# Designing a minibinder for an Escherichia coli prophage protein

A cysteine sits midway along an arginine-rich helix of our target, a putative prophage protein from Escherichia coli. A 72-residue minibinder lays its second and third helices against this helix, while the loop between them reaches neighbouring target strands. All structures and binding outcomes here are computed, not measured.

Target sequence: MYQFSENVPKYINAYRFIVWNGLHGVTELDLLDECHVISGRNYLTEIEREAHITLRRRKFDNVYGGQHSRYYIECQEDMLKAINLANRKYSGAFTKADIIELKRMYPKRTIAAKVDQCRRRLTRAVMRLVSCRRSGRRSHWGERGA

Starting binder: DKELREVARLLEKMQKANEDADLEMSVDYTERILDIFENGTSDDFALQYRLIERLERLIDELEEKVEEAENQ

Predicted complex (target, then binder):
Amino acid sequence: MYQFSENVPKYINAYRFIVWNGLHGVTELDLLDECHVISGRNYLTEIEREAHITLRRRKFDNVYGGQHSRYYIECQEDMLKAINLANRKYSGAFTKADIIELKRMYPKRTIAAKVDQCRRRLTRAVMRLVSCRRSGRRSHWGERGA
Amino acid sequence: DKELREVARLLEKMQKANEDADLEMSVDYTERILDIFENGTSDDFALQYRLIERLERLIDELEEKVEEAENQ
Repeated sequence: MYQFSENVPKYINAYRFIVWNGLHGVTELDLLDECHVISGRNYLTEIEREAHITLRRRKFDNVYGGQHSRYYIECQEDMLKAINLANRKYSGAFTKADIIELKRMYPKRTIAAKVDQCRRRLTRAVMRLVSCRRSGRRSHWGERGA
Repeated sequence: DKELREVARLLEKMQKANEDADLEMSVDYTERILDIFENGTSDDFALQYRLIERLERLIDELEEKVEEAENQ
């Protein structure tokens, strides 16, 4: 679970917040409020550049009339890349216990990849069902149903 | 979120179809759920992951029922 610490540099608090909340999505306002960083977007783009990942973005309008982006870490692979970056910059930014917990939180696949896999599983199940019905109906299939 | 409420409704029907071993209806409900996700515009990623995880478990059950049907 994310907790702000005065014992680490602000950018490490930002990295920790981003990874702990990345599945739900993180905004610049969240980073200002929770990590006390003014230019939170810089850390988000730094992660993209240096960890070689793409953070999914969604724009939204806030109550003050401005537009903000919410940034997401979508899967375990990207989460681990961000963690590795953080630990390279600051030893122990994420502990082994943190990584174990975060692996349980993050899906191995993105929403799109999980949907694609479900579609393939359905296709295979349908083919098996059709084959099963035809084998059980070989003696009577079309004659009985027609 | 109207899209995801419909997914939840279809998941309930898929679950019932699995329980009744109505595999053709289970397949139909699964197809409709996947169509919604594939064409969807929802911005509620957390709910989408929860619903997809539920779908995955129901597909596990569907696959088990198909295997039972194959083995008679």

Each trial modifies the baseline, the best design so far. Residues belong to the binder unless marked as the target's.

## Trial 1: F45L and Q48E

Early in helix 3, Phe45 rests against target Arg56, Tyr72 and Ile111, the last also touched by Gln48. The variant is predicted to bind more tightly and becomes the baseline. Both positions keep their partners, Leu45 adds packing and a backbone hydrogen bond with target Leu23, and the loop gains hydrogen bonds. The smaller leucine may seat better, though either substitution could be responsible.

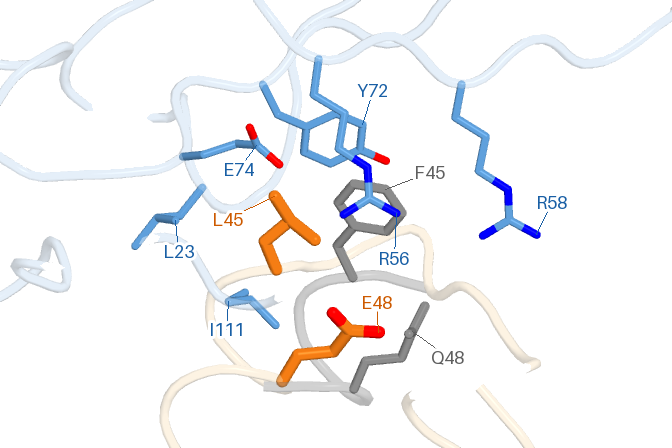
F45L and Q48E near target Leu23, Tyr72 and Ile111, with old side chains gray, new ones orange and target residues blue. The close-ups each come from a single predicted structure, whose polar contacts are dashed; the text goes by what most predictions agree on, which may be fewer bonds.

## Trial 2: E31L and Y49H

Glu31 in helix 2 pairs with target Arg119 and touches target Leu122; Tyr49 in helix 3 meets target Pro107 and Ile111. Against the baseline, the prediction is a tie, so neither substitution stays. His49 adds target Thr110 and a hydrogen bond to target Lys114, perhaps offsetting the salt bridge Leu31 cannot make.

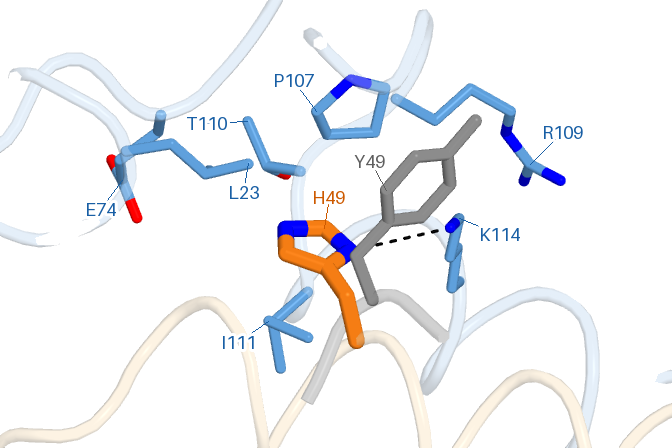
Y49H among target Pro107, Thr110, Ile111 and Lys114.

## Trial 3: E31D and F37L

Glu31 contacts target Arg119 and Leu122, and Phe37, further along helix 2, covers target Val115. This form is predicted to perform on a par with the baseline, which stands. Asp31 keeps the salt bridge and Leu37 the valine contact, suggesting that smaller, chemically similar side chains suffice.

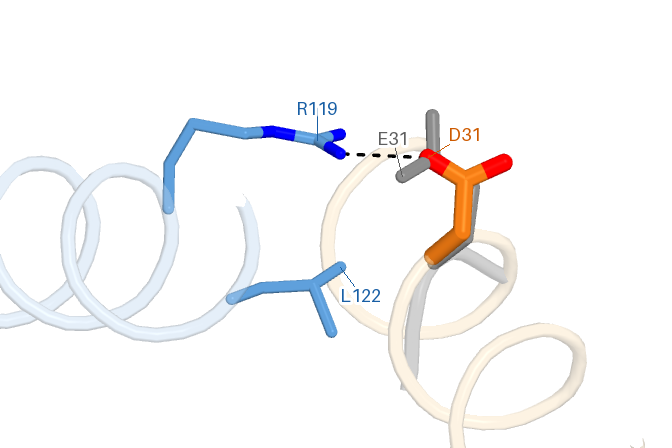
E31D beside target Arg119 and Leu122.

## Trial 4: L45H and I52M

Leu45 nestles among target Leu23, Arg56, Tyr72 and Ile111, while Ile52 meets target Lys114 and Val115. The computed call is unfavorable. Met52 adds target Ile111, but His45 merely grazes target Leu23. A polar ring probably suits this largely nonpolar pocket poorly.

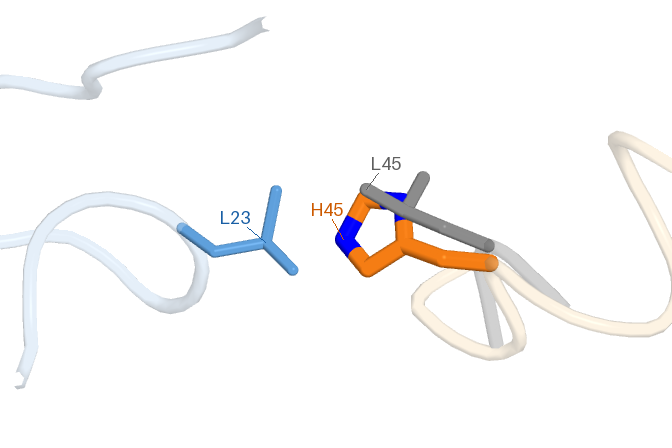
L45H near target Leu23, with the old binder overlaid on the new pose.

## Trial 5: Y49E and I52M

Tyr49 lies against target Pro107 and Ile111, and Ile52 against target Lys114 and Val115. Predicted binding is looser. Glu49 gains a salt bridge to target Lys114 and Met52 reaches target Ile111, but Leu45 loses that isoleucine. The new charge pair may not repay the disturbed packing.

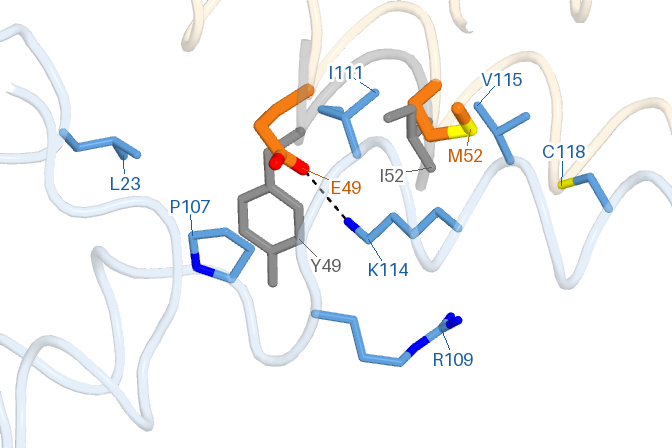
Y49E and I52M near target Pro107, Ile111, Lys114 and Val115.

## Trial 6: D35N and L45I

Asp35 in helix 2 forms a salt bridge with target Arg119, and Leu45 fills its pocket. Against the baseline, the pair is expected to lose. Asn35 offers only a hydrogen bond, and Ile45 lets go of target Leu23. Either the lost charge or isoleucine's branching near the backbone could be the cost.

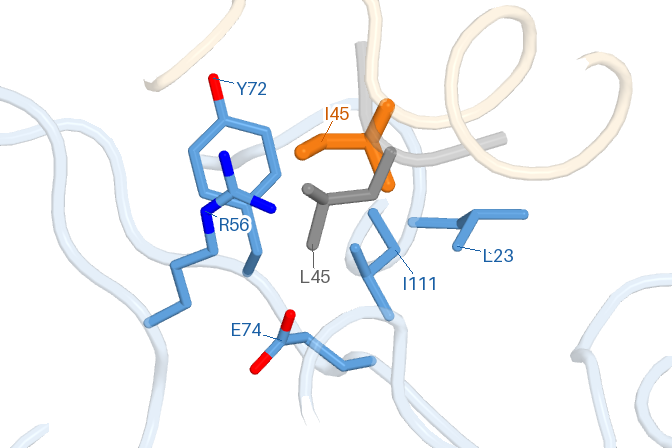
L45I among target Leu23, Arg56, Tyr72 and Ile111.

## Trial 7: E38Y and D44F

Glu38 in helix 2 touches target Val115 and pairs with target Arg119; Asp44 in the loop hydrogen-bonds to target His24. This form performs worse in the model. Tyr38 only brushes the arginine and Phe44 finds no lasting partner, so the rings apparently sacrifice polar contacts for little packing.

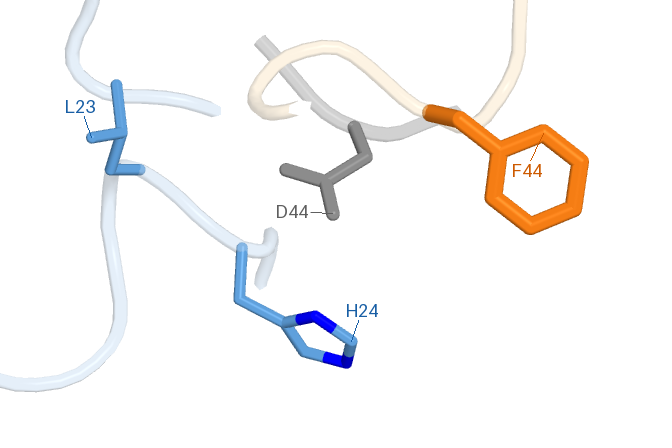
D44F near target Leu23 and His24.

## Trial 8: E63K and A69P

Late in helix 3, Glu63 pairs with target Arg121, and Ala69 skims target Cys132 and Arg133. The predicted effect is unfavorable. The binder docks differently, with Lys63 meeting target Asp116 and Pro69 disengaged. Charge reversal and a helix-breaking proline are both plausible causes.

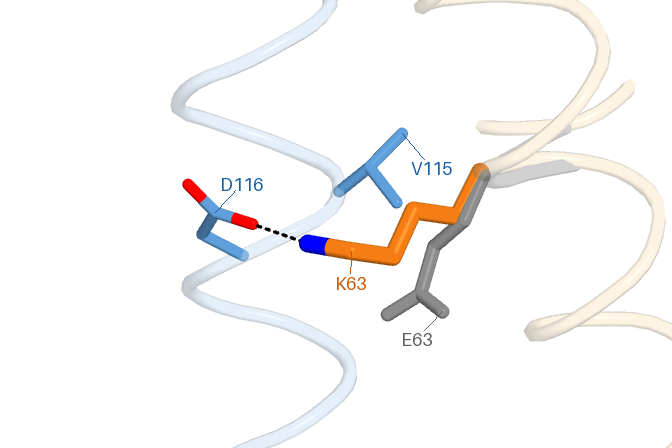
E63K near target Val115 and Asp116, with the old binder overlaid on the new pose.

## Trial 9: D60Y and E67Q

On helix 3, Asp60 forms a salt bridge with target Arg121, and Glu67 lightly touches target Arg128. Binding is predicted to loosen. The binder shifts, leaving Tyr60 grazing target Arg119 and Gln67 without a steady partner. Removing two acids probably weakens the attraction that positions this helix.

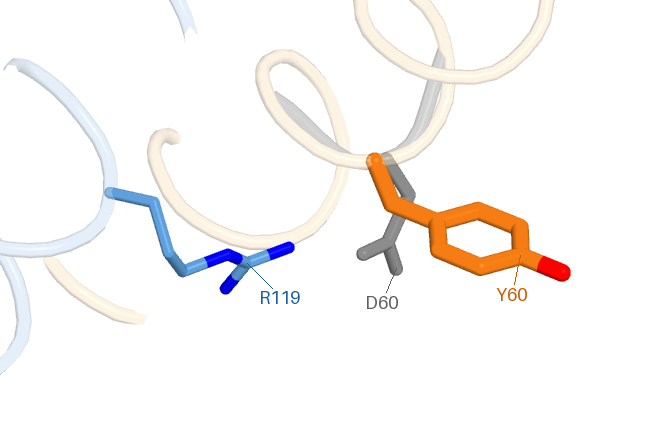
D60Y near target Arg119, with the old binder overlaid on the new pose.

## Trial 10: Y49E and E67D

Tyr49 contacts target Pro107 and Ile111, while Glu67 just reaches target Arg128. Against the baseline, the variant loses on computed binding. Glu49 and Asp67 form salt bridges with target Lys114 and Arg128 respectively, but Glu56 loses that lysine, and Asp44 and Leu45 lose hydrogen bonds. A new bridge may simply displace an old one.

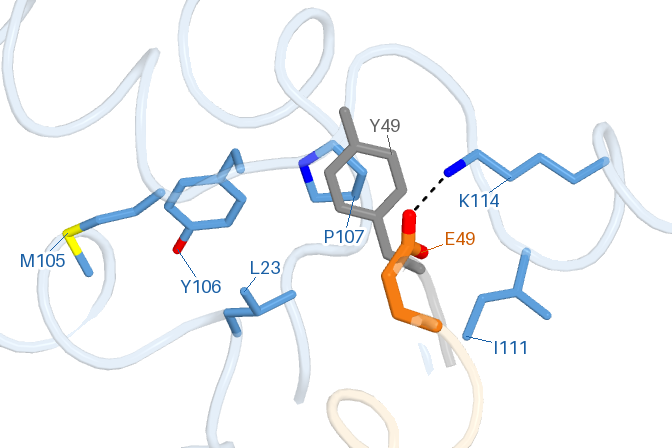
Y49E near target Pro107, Ile111 and Lys114.

## Trial 11: E63V and E67K

Glu63 pairs with target Arg121, and Glu67 sits at the edge of target Arg128. This form is predicted to perform worse. In a changed binding arrangement, Val63 meets target Arg119 and Lys67 holds nothing steadily. Again, this stretch appears to need its negative charge.

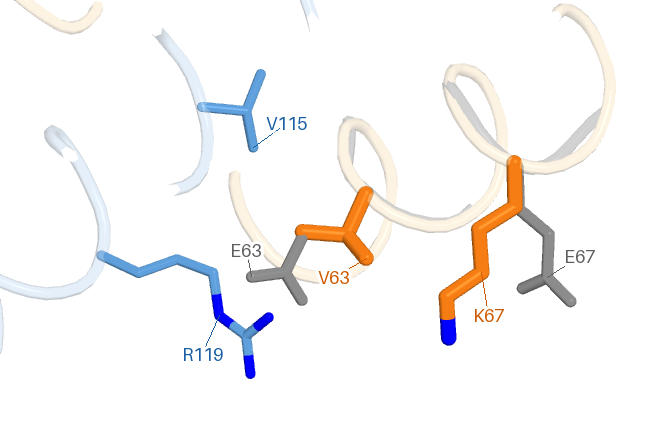
E63V and E67K with target Val115 and Arg119, the old binder overlaid on the new pose.

## Trial 12: A46I and Y49H

Ala46 in helix 3 touches target Leu23 and shares a backbone hydrogen bond with it; Tyr49 meets target Pro107 and Ile111. The computed call is favorable, and both substitutions enter the baseline. Ile46 spans target Leu23 and His24, while His49 again adds target Thr110 and hydrogen-bonds to target Lys114. Since Y49H only tied alongside E31L, the larger nonpolar surface at 46 may matter, but neither substitution is tested alone.

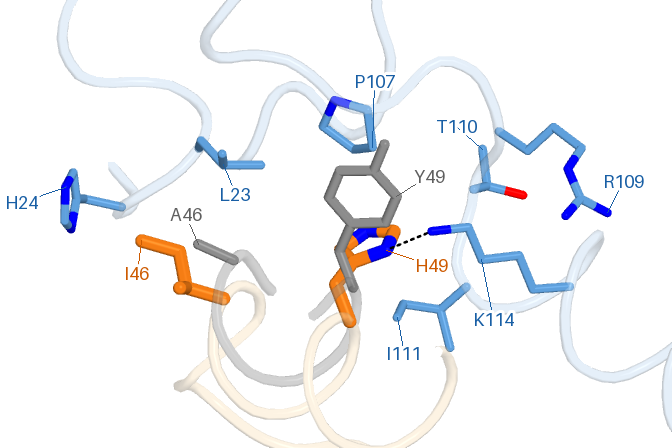
A46I and Y49H near target Leu23, His24, Thr110 and Lys114.

## Trial 13: H49M and D60W

His49 hydrogen-bonds to target Lys114, and Asp60 pairs with target Arg121. The variant is expected to bind more loosely. Met49 retains most of the packing but no hydrogen bond, and Trp60 hardly reaches the arginine. Nonpolar bulk seems a poor replacement for these polar links.

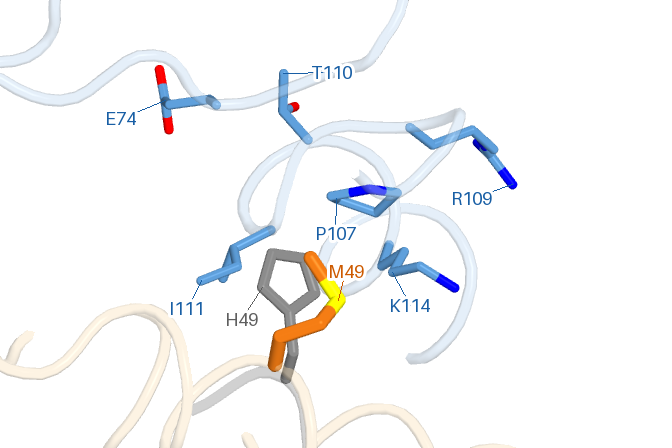
H49M among target Pro107, Thr110, Ile111 and Lys114.

## Trial 14: E31L and E53D

In this baseline Glu31 only leans on target Leu122, while Glu53 in helix 3 pairs with target Lys114. The variant wins on predicted binding and is carried forward. Both positions keep their partners, so direct contacts explain little. Leucine plausibly suits its nonpolar neighbour and, unlike in trial 2, sacrifices no salt bridge, though Asp53 may contribute too.

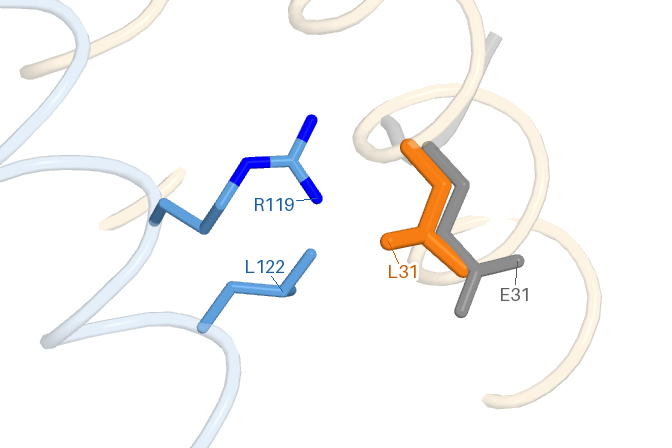
E31L beside target Arg119 and Leu122.

## Trial 15: L31E and L45I

Leu31 touches target Leu122, and Leu45 occupies its pocket. This form performs worse in the model. Glu31 keeps the contact, but Ile45 loses target Ile111. Returning a charge beside leucine and loosening the pocket could each hurt.

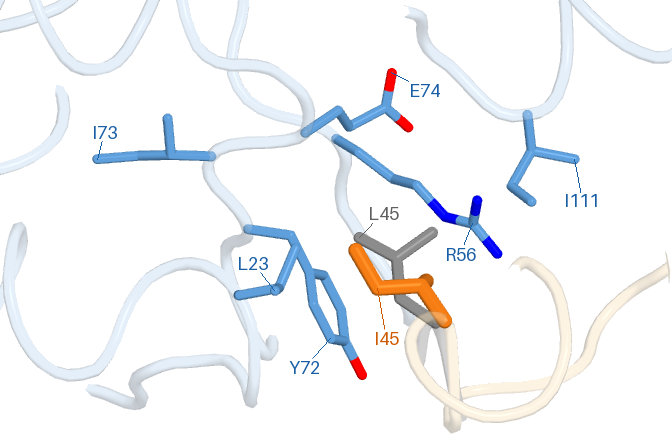
L45I among target Leu23, Arg56, Tyr72 and Ile111.

## Trial 16: D44Q and E70Q

Asp44 now just brushes target Tyr72; Glu70, near the end of helix 3, lies against target Arg128 in a salt bridge. The predicted effect is strongly unfavorable. The binder repositions, with Gln44 disengaged and Gln70 grazing target Ala112. The terminal bridge may be an anchor, although two charges disappear together.

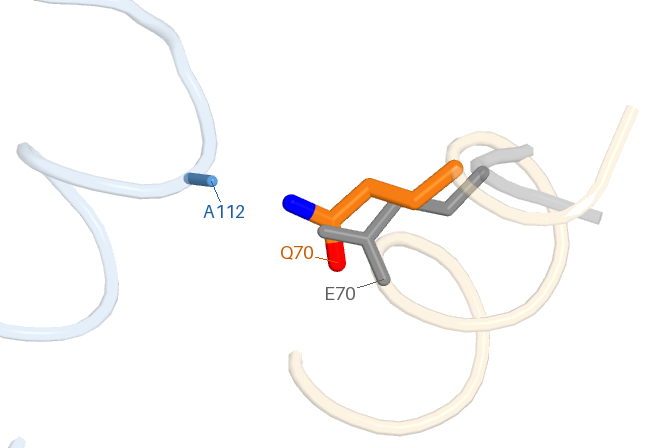
E70Q near target Ala112, with the old binder overlaid on the new pose.

## Trial 17: M14L and L45I

Met14 in helix 1 has no stable target contact, whereas Leu45 touches four pocket residues. Predicted binding is looser. Leu14 stays off the interface, and Ile45 again loses target Ile111. All three variants containing L45I fall behind, suggesting that shape matters here as well as hydrophobicity.

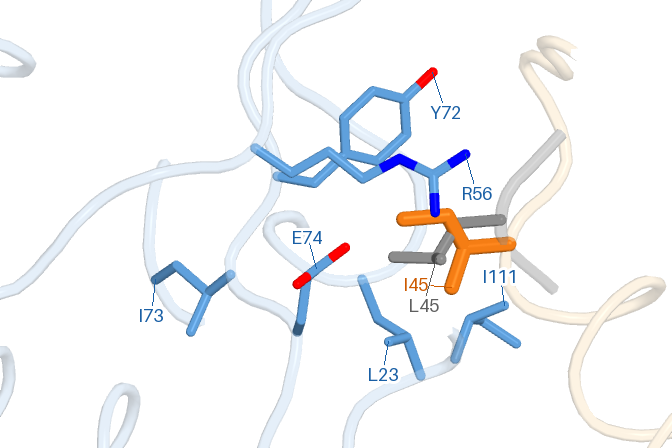
L45I with target Leu23, Arg56, Tyr72 and Ile111.

## Trial 18: E38Q and E56Q

Glu38 pairs with target Arg119 and touches target Val115; Glu56, midway along helix 3, pairs with target Arg109 and touches target Cys118. The prediction is a tie, and the baseline stands. Gln38 hydrogen-bonds to its arginine and Gln56 keeps the cysteine contact, so these two charges appear dispensable.

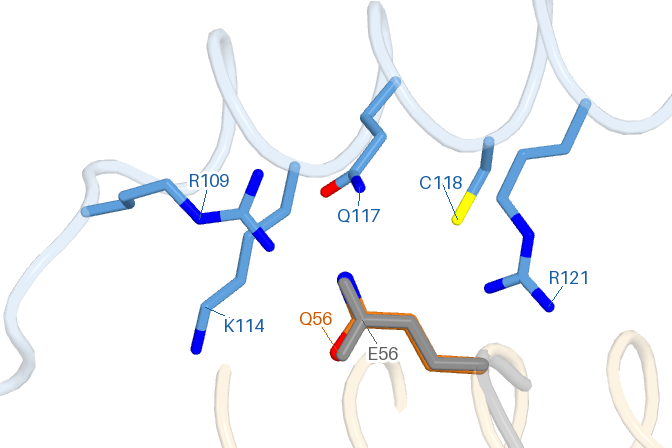
E56Q near target Arg109, Lys114 and Cys118.

## Trial 19: I46R and E56D

Ile46 covers target Leu23 and His24, and Glu56 contacts target Arg109 and Cys118. This form is predicted to perform far worse. Arg46 crowds target Arg56, Asp56 switches to target Arg121, and Ser42 and Asp43 lose backbone hydrogen bonds to the target strands. Repulsion between the arginines may unseat the loop, though the shortened acid could share the blame.

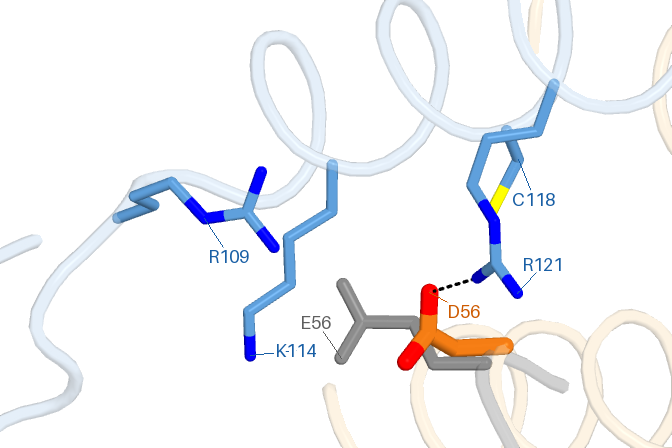
E56D near target Arg109, Cys118 and Arg121.

## What this target wants from a binder

The best design comes from trial 14. It carries E31L, F45L, A46I, Q48E, Y49H and E53D, and is predicted to bind far better than the start.

Final binder: DKELREVARLLEKMQKANEDADLEMSVDYTLRILDIFENGTSDDLILEHRLIDRLERLIDELEEKVEEAENQ

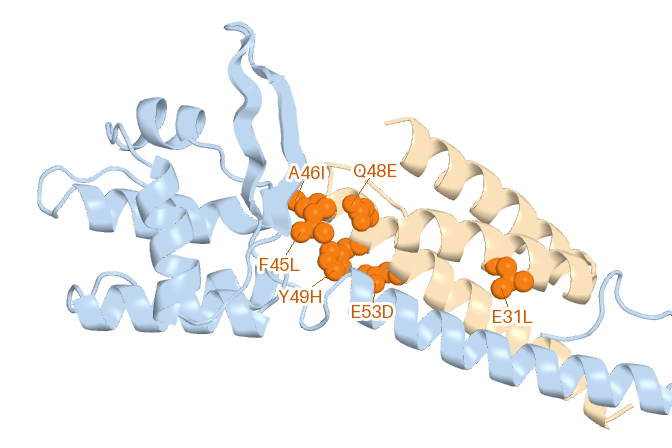
The final complex, with the target pale blue, the binder pale orange and side chains changed from the start as orange spheres.

The predictions favor leucine at 45, among target Leu23, Arg56, Tyr72 and Ile111, with nonpolar Ile46 beside it and a histidine at 49 that both packs and hydrogen-bonds. Val27, Leu31, Leu34, Phe37, Ile52, Leu55 and Ile59 cover the nonpolar stripe of target Val115, Cys118, Leu122 and Val126, while Ser42 and Asp43 hold the loop against the strands.

Around this core they favor acids: Asp35 facing target Arg119, Glu48 facing target Arg56, Asp53 facing target Lys114, Asp60 and Glu63 facing target Arg121, and Glu70 facing target Arg128. Glutamine appears tolerated at 38 and 56.

With the caution that substitutions come in pairs, the predictions argue against histidine or isoleucine at 45, arginine at 46, glutamate at 49, aromatic rings at 38, 44 or 60, and proline or lost negative charge late in helix 3.